How do you cover a surface that mixes greasy side chains with a generous scattering of arginines? That was the problem posed by this site on an HTH araC/xylS-type domain-containing protein from Actinomycetes. Nonpolar groups gain from being shielded from water, but covering a charge is costly unless it is given a partner.

The target sequence: MCHPAWGRALAAAQRLSDLARLRRVRDRIDREYARPLDVEALARGAGMSAGHLGRRFGLAYGRSPYAYLTARRVQRATVLLHRGDLSVAEVRRAVGCPSPGVFTARFTELVGMPPDAYRRRAAAGPWGRDLARDGRGAG

The starting binder, a nanobody: QLQLVESGGGLVQAGGSMRLSCAASGSFFVIRMGWHRQAPGKQRELVAAIIADRTYYDDSVKGRFTISRDNTKNTVYLQMNSLKVEDTAVYYCARRVLSGGLRDYWGQGTQVTVSS

Computed backbone of the complex, before any changes:
């Protein structure tokens, strides 16, 4: 007869192993977002199907691996655009986005303005207009 | 949800020093971190900010204040030296993050009072 405490211990150990695998996927995305990353390859490296990885990663980190990668690339793009020494095209390439159309769409969706508009706004000042005082960016 | 908790405020004599801290809960894609202040009867104004590896200061605090961060503690600091009575204000930390869109988070504010 199986003891219930043994079943709970095994389940806990499996959850810890899964969290470690998910952490490695997140860490790989954080290191390599600018390189071509394939969600299928990330899933294989974690020993999961792409669907299973998506669910588990979403529970752990609040978004799918692809959404996490996209957000990381866009976040890095905003940082580079604030520096002001790279064009939009150079920033796009630096964060690993091969398609100008896709980059503009993802950036606009997540940031609320196109990359060139964001760059111009960043050039107007290091903080830009205060977000609450911009009038256009207040939600 | 991101929470920002400021600490380190209080009463200090003119010429003195004080360090403000702003700890954040949670892991977020941070774009900008900064400190604002609001003196009695005045509008809230930007004091210092970190964007990427660059720091920015209002002219009134350059040379006296230093903004820095400790990523391991998810904390940003404002070191305030050579304090003047004019620095008396409520100081607010703020962060702009990418979390399903651009989001701005503000701390509750901490009072800094500089006595002559």
């Amino acid at each position: 007869m199986c003891h219930p405490a043994w079943g709970r211990a095994l389940a806990a150990a499996q959850r810890l192993s899964d969290l470690a695998r998910l952490r490695r996927v997140r860490d790989r995305i954080d290191r390599e977002y600018a390189r071509p990353l394939d969600v299928e390859a990330l899933a294989r490296g974690a020993g999961m199907s792409a669907g299973h990885l998506g669910r588990r990663f979403g529970l752990a980190y609040g978004r799918s691996p692809y959404a996490y990668l996209t957000a990381r690339r866009v976040q890095r793009a905003t940082v580079l655009l604030h520096r002001g020494d790279l064009s939009v095209a150079e920033v796009r390439r630096a964060v690993g986005c091969p398609s100008p159309g896709v980059f503009t769409a993802r950036f606009t969706e997540l940031v609320g303005m196109p990359p060139d508009a964001y760059r111009r706004r960043a050039a107007a000042g290091p903080w830009g207009r205060d977000l609450a005082r911009d009038g256009r960016g207040a939600g | 949800q991101l929470q920002l908790v400021e600490s380190g405020g209080g009463l200090v004599q003119a010429g003195g020093s004080m360090r403000l801290s702003c700890a954040a809960s949670g892991s977020f894609f941070v774009i900008r971190m900064g400190w604002h202040r609001q003196a009695p009867g005045k509008q809230r104004e930007l004091v210092a900010a970190i964007i990427a590896d660059r720091t920015y200061y209002d002219d009134s605090v350059k040379g006296r204040f230093t903004i820095s961060r400790d990523n391991t503690k998810n904390t940003v600091y404002l070191q305030m030296n050579s304090l003047k009575v004019e620095d008396t204000a409520v100081y607010y930390c703020a962060r702009r993050v990418l979390s399903g869109g651009l989001r701005d988070y503000w701390g509750q504010g901490t009072q800094v009072t500089v006595s002559s």

All structures and outcomes here were predicted in silico, and none was measured. Residues are numbered sequentially along each chain, with no antibody numbering scheme. Each trial applied one or two swaps to the best design so far, called the template, and was compared with it.

## Trial 1: R54Y

The swap R54Y, in CDR2, gave a far poorer predicted binder. The binder's Arg54 had hydrogen-bonded to the target backbone at His82 and Arg83, whereas the tyrosine variant could not be placed reliably on the target. A rigid aromatic ring may have been a bad match for this polar spot.

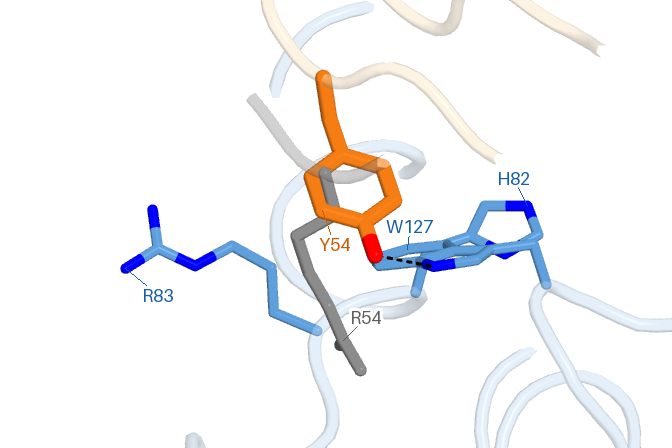
R54Y near target His82, Arg83 and Trp127, with the old side chain in gray, the new one in orange and target residues in blue. In every panel, a dashed line is a polar contact in that particular model; the description keeps to bonds found in a majority of the models.

## Trial 2: R54D

With R54D at the same position, the variant outperformed the template in silico. Asp54 traded the backbone hydrogen bonds for a salt bridge with target Arg83, suggesting that an opposite charge suited this neighbour better than a like one. Elsewhere, binder Leu102 gained contact with target Tyr118, and binder Ala52 lost target Val79. This variant became the template.

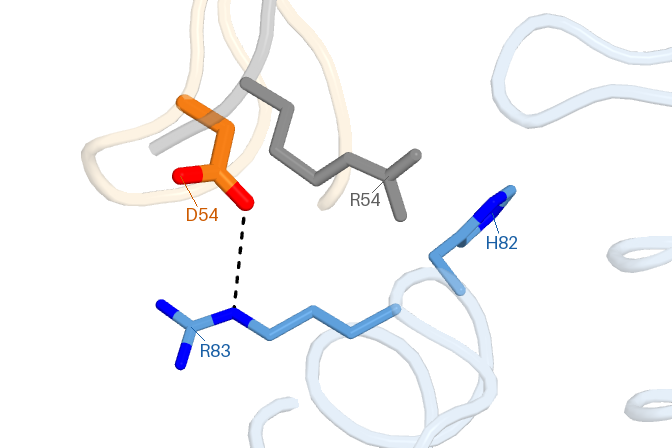
R54D beside target His82 and Arg83.

## Trial 3: R96L

R96L, in CDR3, underperformed badly in silico. Binder Arg96 had rested against target Asp130, and with leucine there was no dependable model of the complex. Removing a positive charge from beside a carboxylate was a plausible cause, although the original contact was not a salt bridge.

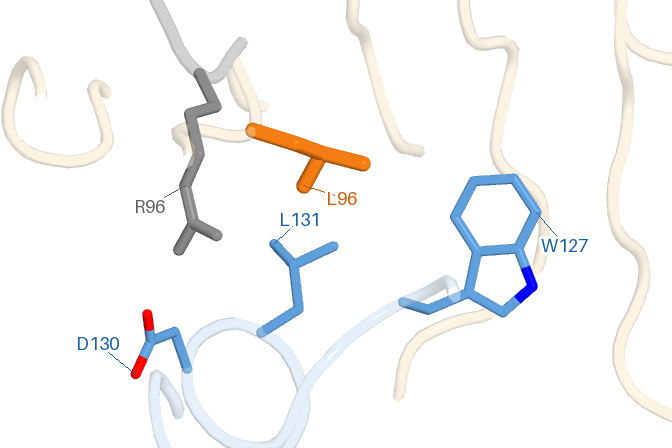
R96L laid onto the template's pose, with target Trp127, Asp130 and Leu131.

## Trial 4: R96W and L98M

Pairing R96W with L98M in CDR3 produced a much poorer predicted binder. In the template, Arg96 met target Asp130, while Leu98 nestled among target Val74, Gln75, Leu110 and Val111. The variant found no convincing orientation. Given trial 3, losing the arginine might have been enough, so the methionine could not be judged separately.

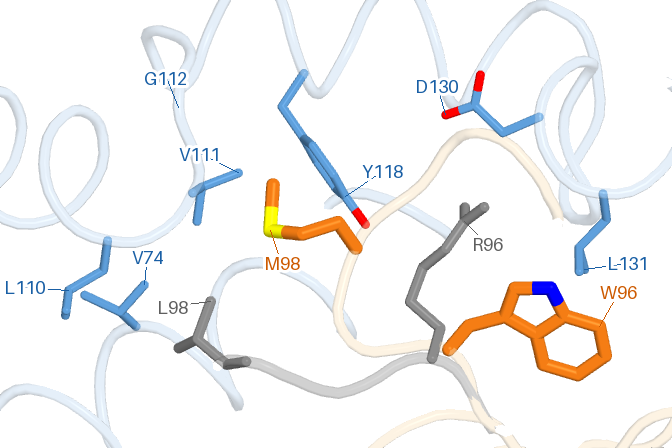
R96W and L98M laid onto the template's pose, with target residues including Val74, Leu110, Val111 and Asp130.

## Trial 5: F28S

F28S, in CDR1, left predicted binding about the same. Neither phenylalanine nor serine made a lasting contact with the target, which probably explained why so large a change in size was tolerated. Binder Leu102 lost its contact with target Tyr118. The swap was not adopted in this trial.

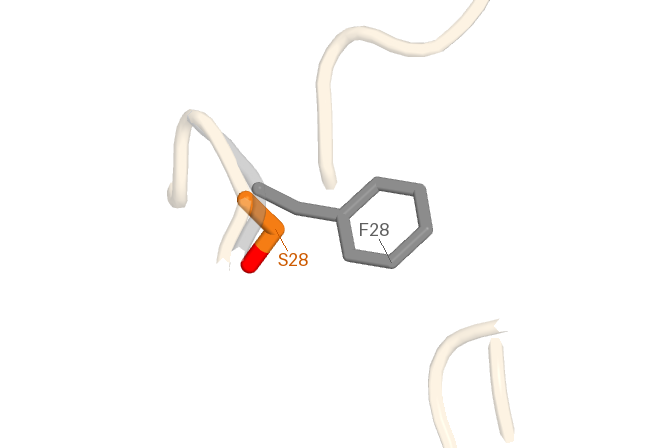
F28S, with no target residue close enough to be drawn.

## Trial 6: F29N and R32Y

Together, the CDR1 swaps F29N and R32Y underperformed by a wide margin in silico. Binder Phe29 had lain against target Arg63, Tyr68, Ala71, Arg72 and Gln75. Binder Arg32 had touched target Trp127 and Leu131 and hydrogen-bonded to the Trp127 backbone. With both replaced, no trustworthy complex emerged, and either swap could have been responsible.

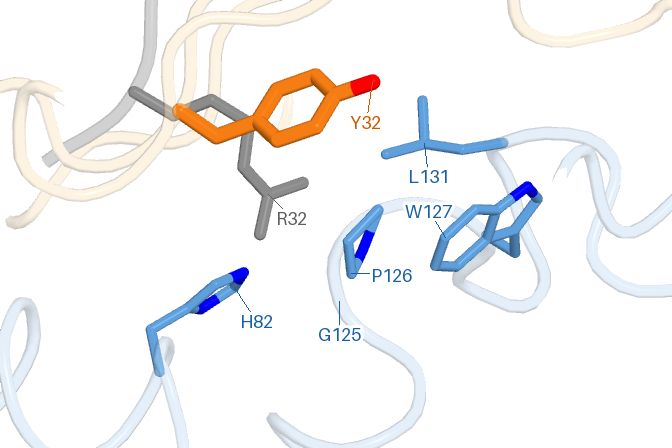
R32Y with target His82, Gly125, Pro126, Trp127 and Leu131.

## Trial 7: R32N

R32N alone made a far poorer predicted binder. Where Arg32 had reached target Trp127 and Leu131, the asparagine variant had no clear binding mode. Asparagine can form hydrogen bonds, but it may have been too short to reach the target backbone or supply the same packing.

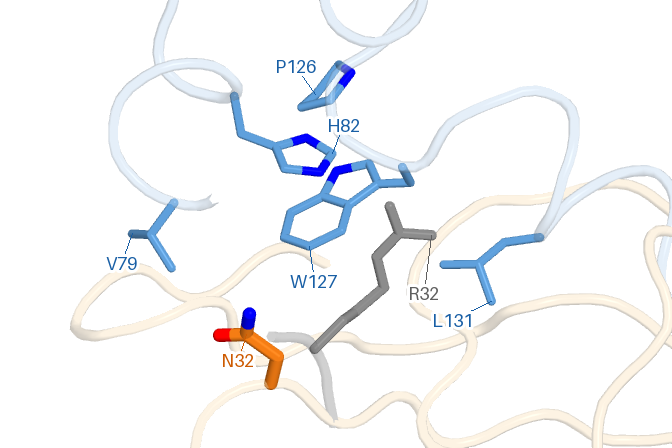
R32N laid onto the template's pose, with target Val79, His82, Pro126, Trp127 and Leu131.

## Trial 8: F29I

The single swap F29I underperformed heavily in silico. The binder's Phe29 ring had spanned the target patch around Tyr68, Ala71 and Arg72, and without it the nanobody's placement became uncertain. Isoleucine is also hydrophobic, so the patch seemed to need the reach and flat face of a ring as well.

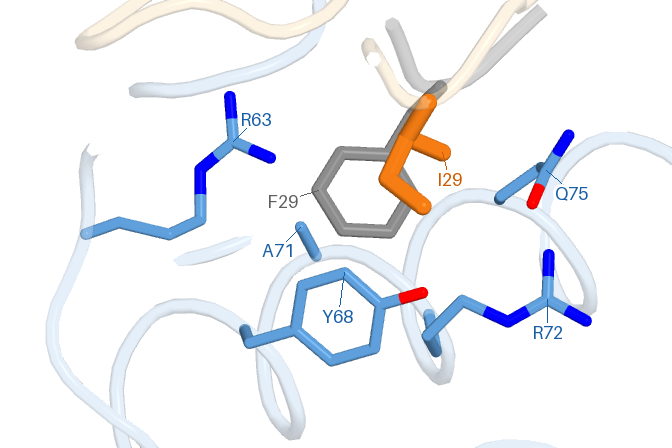
F29I among target Arg63, Tyr68, Ala71, Arg72 and Gln75.

## Trial 9: R32E and G100N

Combining R32E in CDR1 with G100N in CDR3 gave a far better predicted binder. Like the arginine, Glu32 lay against target Trp127 and hydrogen-bonded to its backbone, but it left target Leu131 and added packing and a hydrogen bond with target His82. Binder Gly100 had grazed target Leu110, while Asn100 had no consistent partner.

The nanobody also shifted. Its framework His36 met target Trp127 and its Leu46 gained target Pro126 and Arg129, while its Ile51 and Tyr56 let go of Trp127. The contacts pointed toward Glu32 as the larger contributor, but neither swap was tested alone. Both joined R54D in the template.

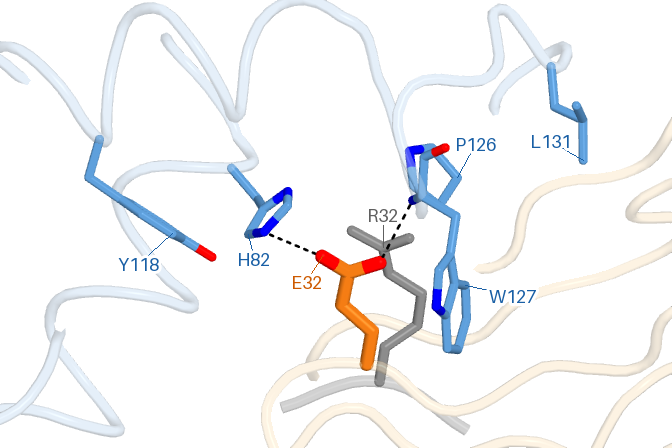
R32E with target His82, Tyr118, Pro126, Trp127 and Leu131.

## Trial 10: T55R

T55R, in CDR2, performed on a par with the template in silico and was not kept. Arg55 lost the threonine's contacts with target Gly137 and Ala138, and binder Ile51 lost target Val79. The main-chain hydrogen bond from position 55 to target Asp134 survived, suggesting that the backbone mattered more here than the side chain.

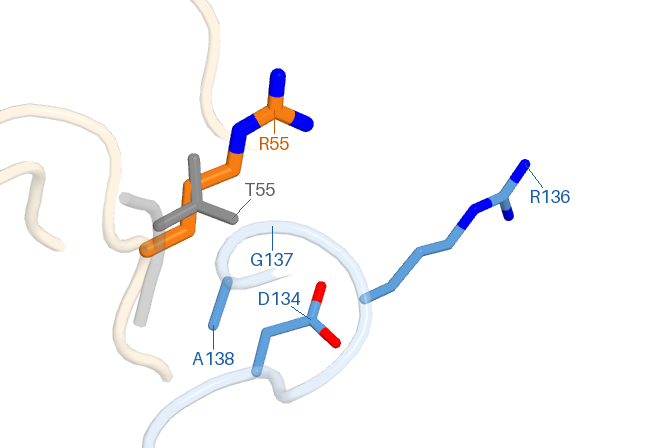
T55R beside target Asp134, Arg136, Gly137 and Ala138.

## Trial 11: F29I

Repeated on the updated template, F29I was again a much poorer predicted binder. This time the contacts could be compared: Ile29 kept target Ala71 and Gln75 but no longer reached Arg63, Tyr68 or Arg72. Among other adjustments, binder Tyr57 lost its backbone hydrogen bond to target Ala132, and binder Tyr56 gained a hydrogen bond to target His82. The smaller footprint at position 29 was the likeliest cause.

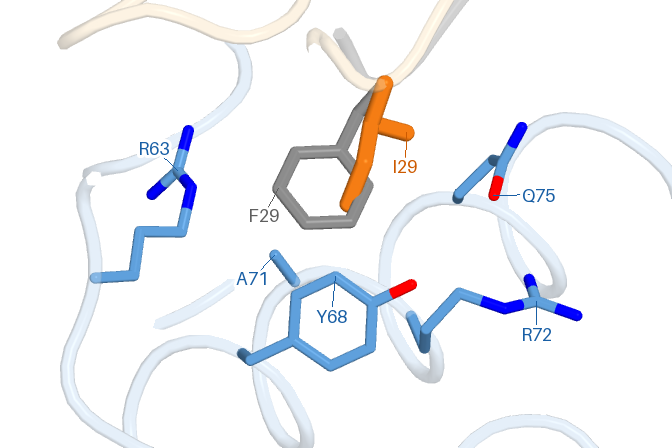
F29I with target Arg63, Tyr68, Ala71, Arg72 and Gln75.

## Trial 12: G101E

The CDR3 swap G101E underperformed in silico. Binder Gly101 had formed a main-chain hydrogen bond with target Leu110, which Glu101 only brushed. Binder Leu102 took over that bond but lost target Tyr118, and binder Ile51 lost target Val79. Glycine allows backbone angles that other residues resist, so adding a side chain may have nudged the loop out of register.

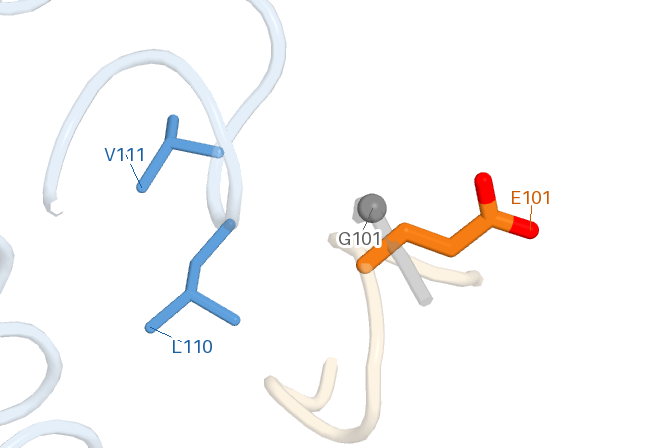
G101E next to target Leu110 and Val111.

## Trial 13: G101L

With G101L, the design was a poorer predicted binder. Leu101 made only glancing contact with target Glu109 and Leu110. Once more the glycine's hydrogen bond passed to binder Leu102, which came away from target Tyr118. Since a charged and a nonpolar residue caused the same slip, the loss of glycine itself was probably the problem.

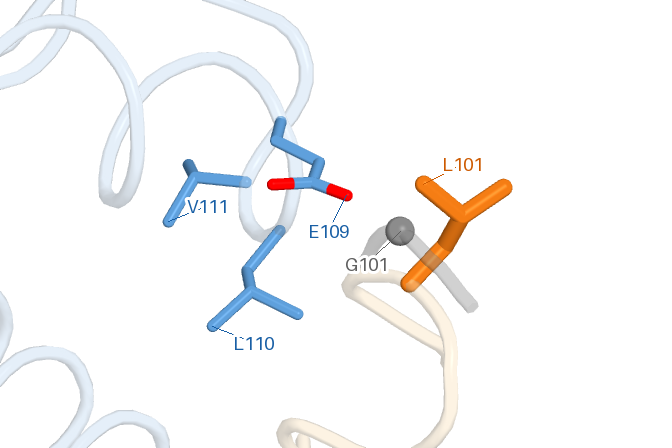
G101L next to target Glu109, Leu110 and Val111.

## Trial 14: F29V and Y57W

F29V in CDR1 plus Y57W in CDR2 underperformed severely in silico. Of the phenylalanine's target partners, Val29 retained only Gln75, and binder Val30 lost its backbone hydrogen bond to that residue. Trp57 preserved the main-chain bond to target Ala132 but gave up packing against target Asp134. The F29I results made the valine the main suspect, though this pair did not isolate it.

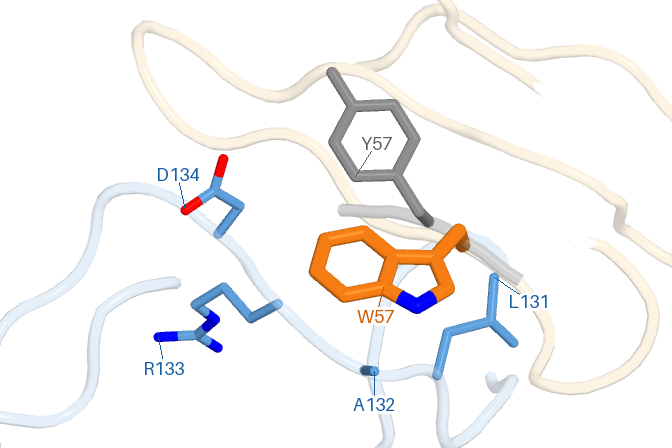
Y57W alongside target Leu131, Ala132, Arg133 and Asp134.

## Trial 15: L102R

L102R, in CDR3, yielded a far poorer predicted binder. Binder Leu102 had sat against target Val111 and Tyr118, and the arginine variant settled into no credible complex. Pushing a positive charge into a nonpolar patch, with target Arg121 nearby, was presumably too costly.

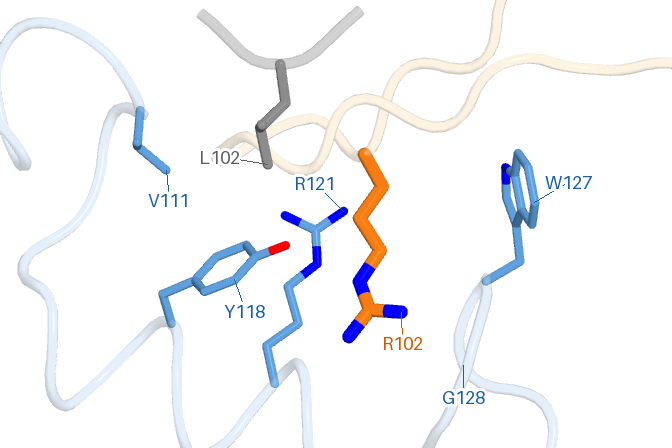
L102R laid onto the template's pose, with target Val111, Tyr118, Arg121, Trp127 and Gly128.

## Trial 16: F28S

F28S, now in the presence of R32E and G100N, outperformed the template in silico and was carried forward. Binder Phe28 had no persistent contact, Ser28 merely skimmed target Arg72, and binder Thr55 lost target Ala138. These changes did not explain the gain. The same swap had been neutral in trial 5, so its effect may have depended on the surrounding sequence.

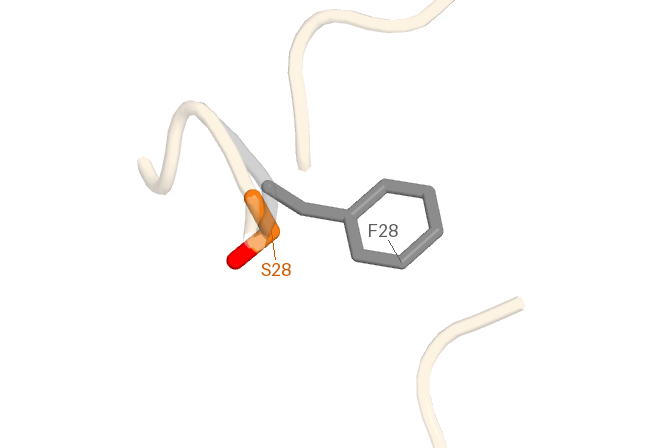
F28S, with no target residue near enough to appear.

## Trial 17: R95L and L102Y

The CDR3 pair R95L and L102Y made a much poorer predicted binder. Binder position 95 had only a faint contact with target Trp127 before and after. Tyr102 replaced the leucine's packing with light touches on target Val111, Met113 and Tyr118. Binder Leu98 also lost target Leu110, and binder Leu46 lost target Trp127.

New contacts, including a salt bridge from binder Asp53 to target Arg83, did not compensate. Tyrosine may have been too bulky for the patch, but a structural role for Arg95 could not be excluded.

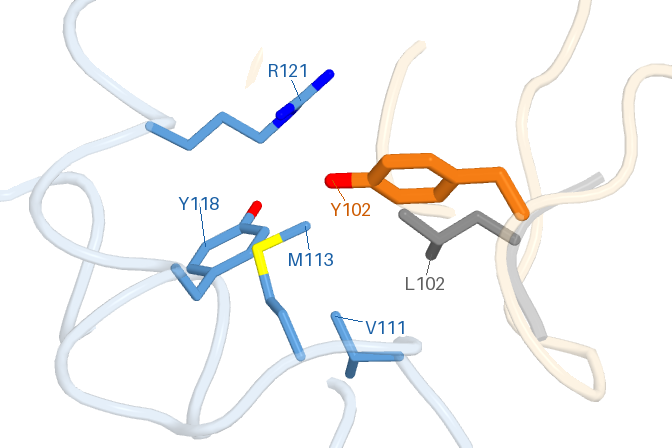
L102Y with target Val111, Met113, Tyr118 and Arg121.

## The resulting design

The best design came from trial 16 and carried F28S, R32E, R54D and G100N. It was a far better predicted binder than the starting nanobody, and its interface was modelled with confidence.

Its sequence: QLQLVESGGGLVQAGGSMRLSCAASGSSFVIEMGWHRQAPGKQRELVAAIIADDTYYDDSVKGRFTISRDNTKNTVYLQMNSLKVEDTAVYYCARRVLSNGLRDYWGQGTQVTVSS

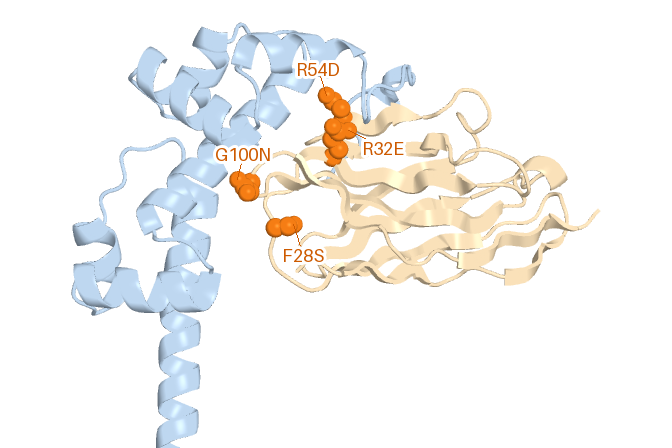
The whole final complex, with the target in pale blue, the binder in pale orange and the side chains that differ from the start as orange spheres.

On the target's helices, the predictions favored nonpolar side chains of a particular shape. Binder Phe29 covered the patch around target Tyr68 and Arg72, where isoleucine was a poor substitute on both templates tested. Binder Leu98 and Leu102 between them covered target Val74, Leu110, Val111 and Tyr118, with Gly101 hydrogen-bonding to the target backbone.

At the polar positions, they favored reach and complementary charge. Binder position 32 did best with a long hydrogen-bonding side chain, with glutamate (tested only alongside G100N) linking target His82 and Trp127. Position 54 did best with aspartate, which paired first with target Arg83 and in the final model with Arg133. Binder Arg96 was worth keeping when tested, although it ended up against target Trp127 and near the like charge of Arg121, and was not retested there.

The rest of the modelled interface was little probed. Binder His36, Leu46, Ala94 and Asp104 helped surround target Trp127, while binder Thr55 and Tyr57 paired backbone to backbone with the target strand from Ala132 to Gly135.

For this target, then, the predictions favored a binder with an aromatic ring at 29, acidic residues at 32 and 54, and glycine at 101 followed by leucine, with serine at 28 helping in the final context. The things to avoid were smaller side chains at 29, a short amide at 32, tyrosine at 54, hydrophobic replacements at 96, an added side chain at 101 and a positive charge at 102.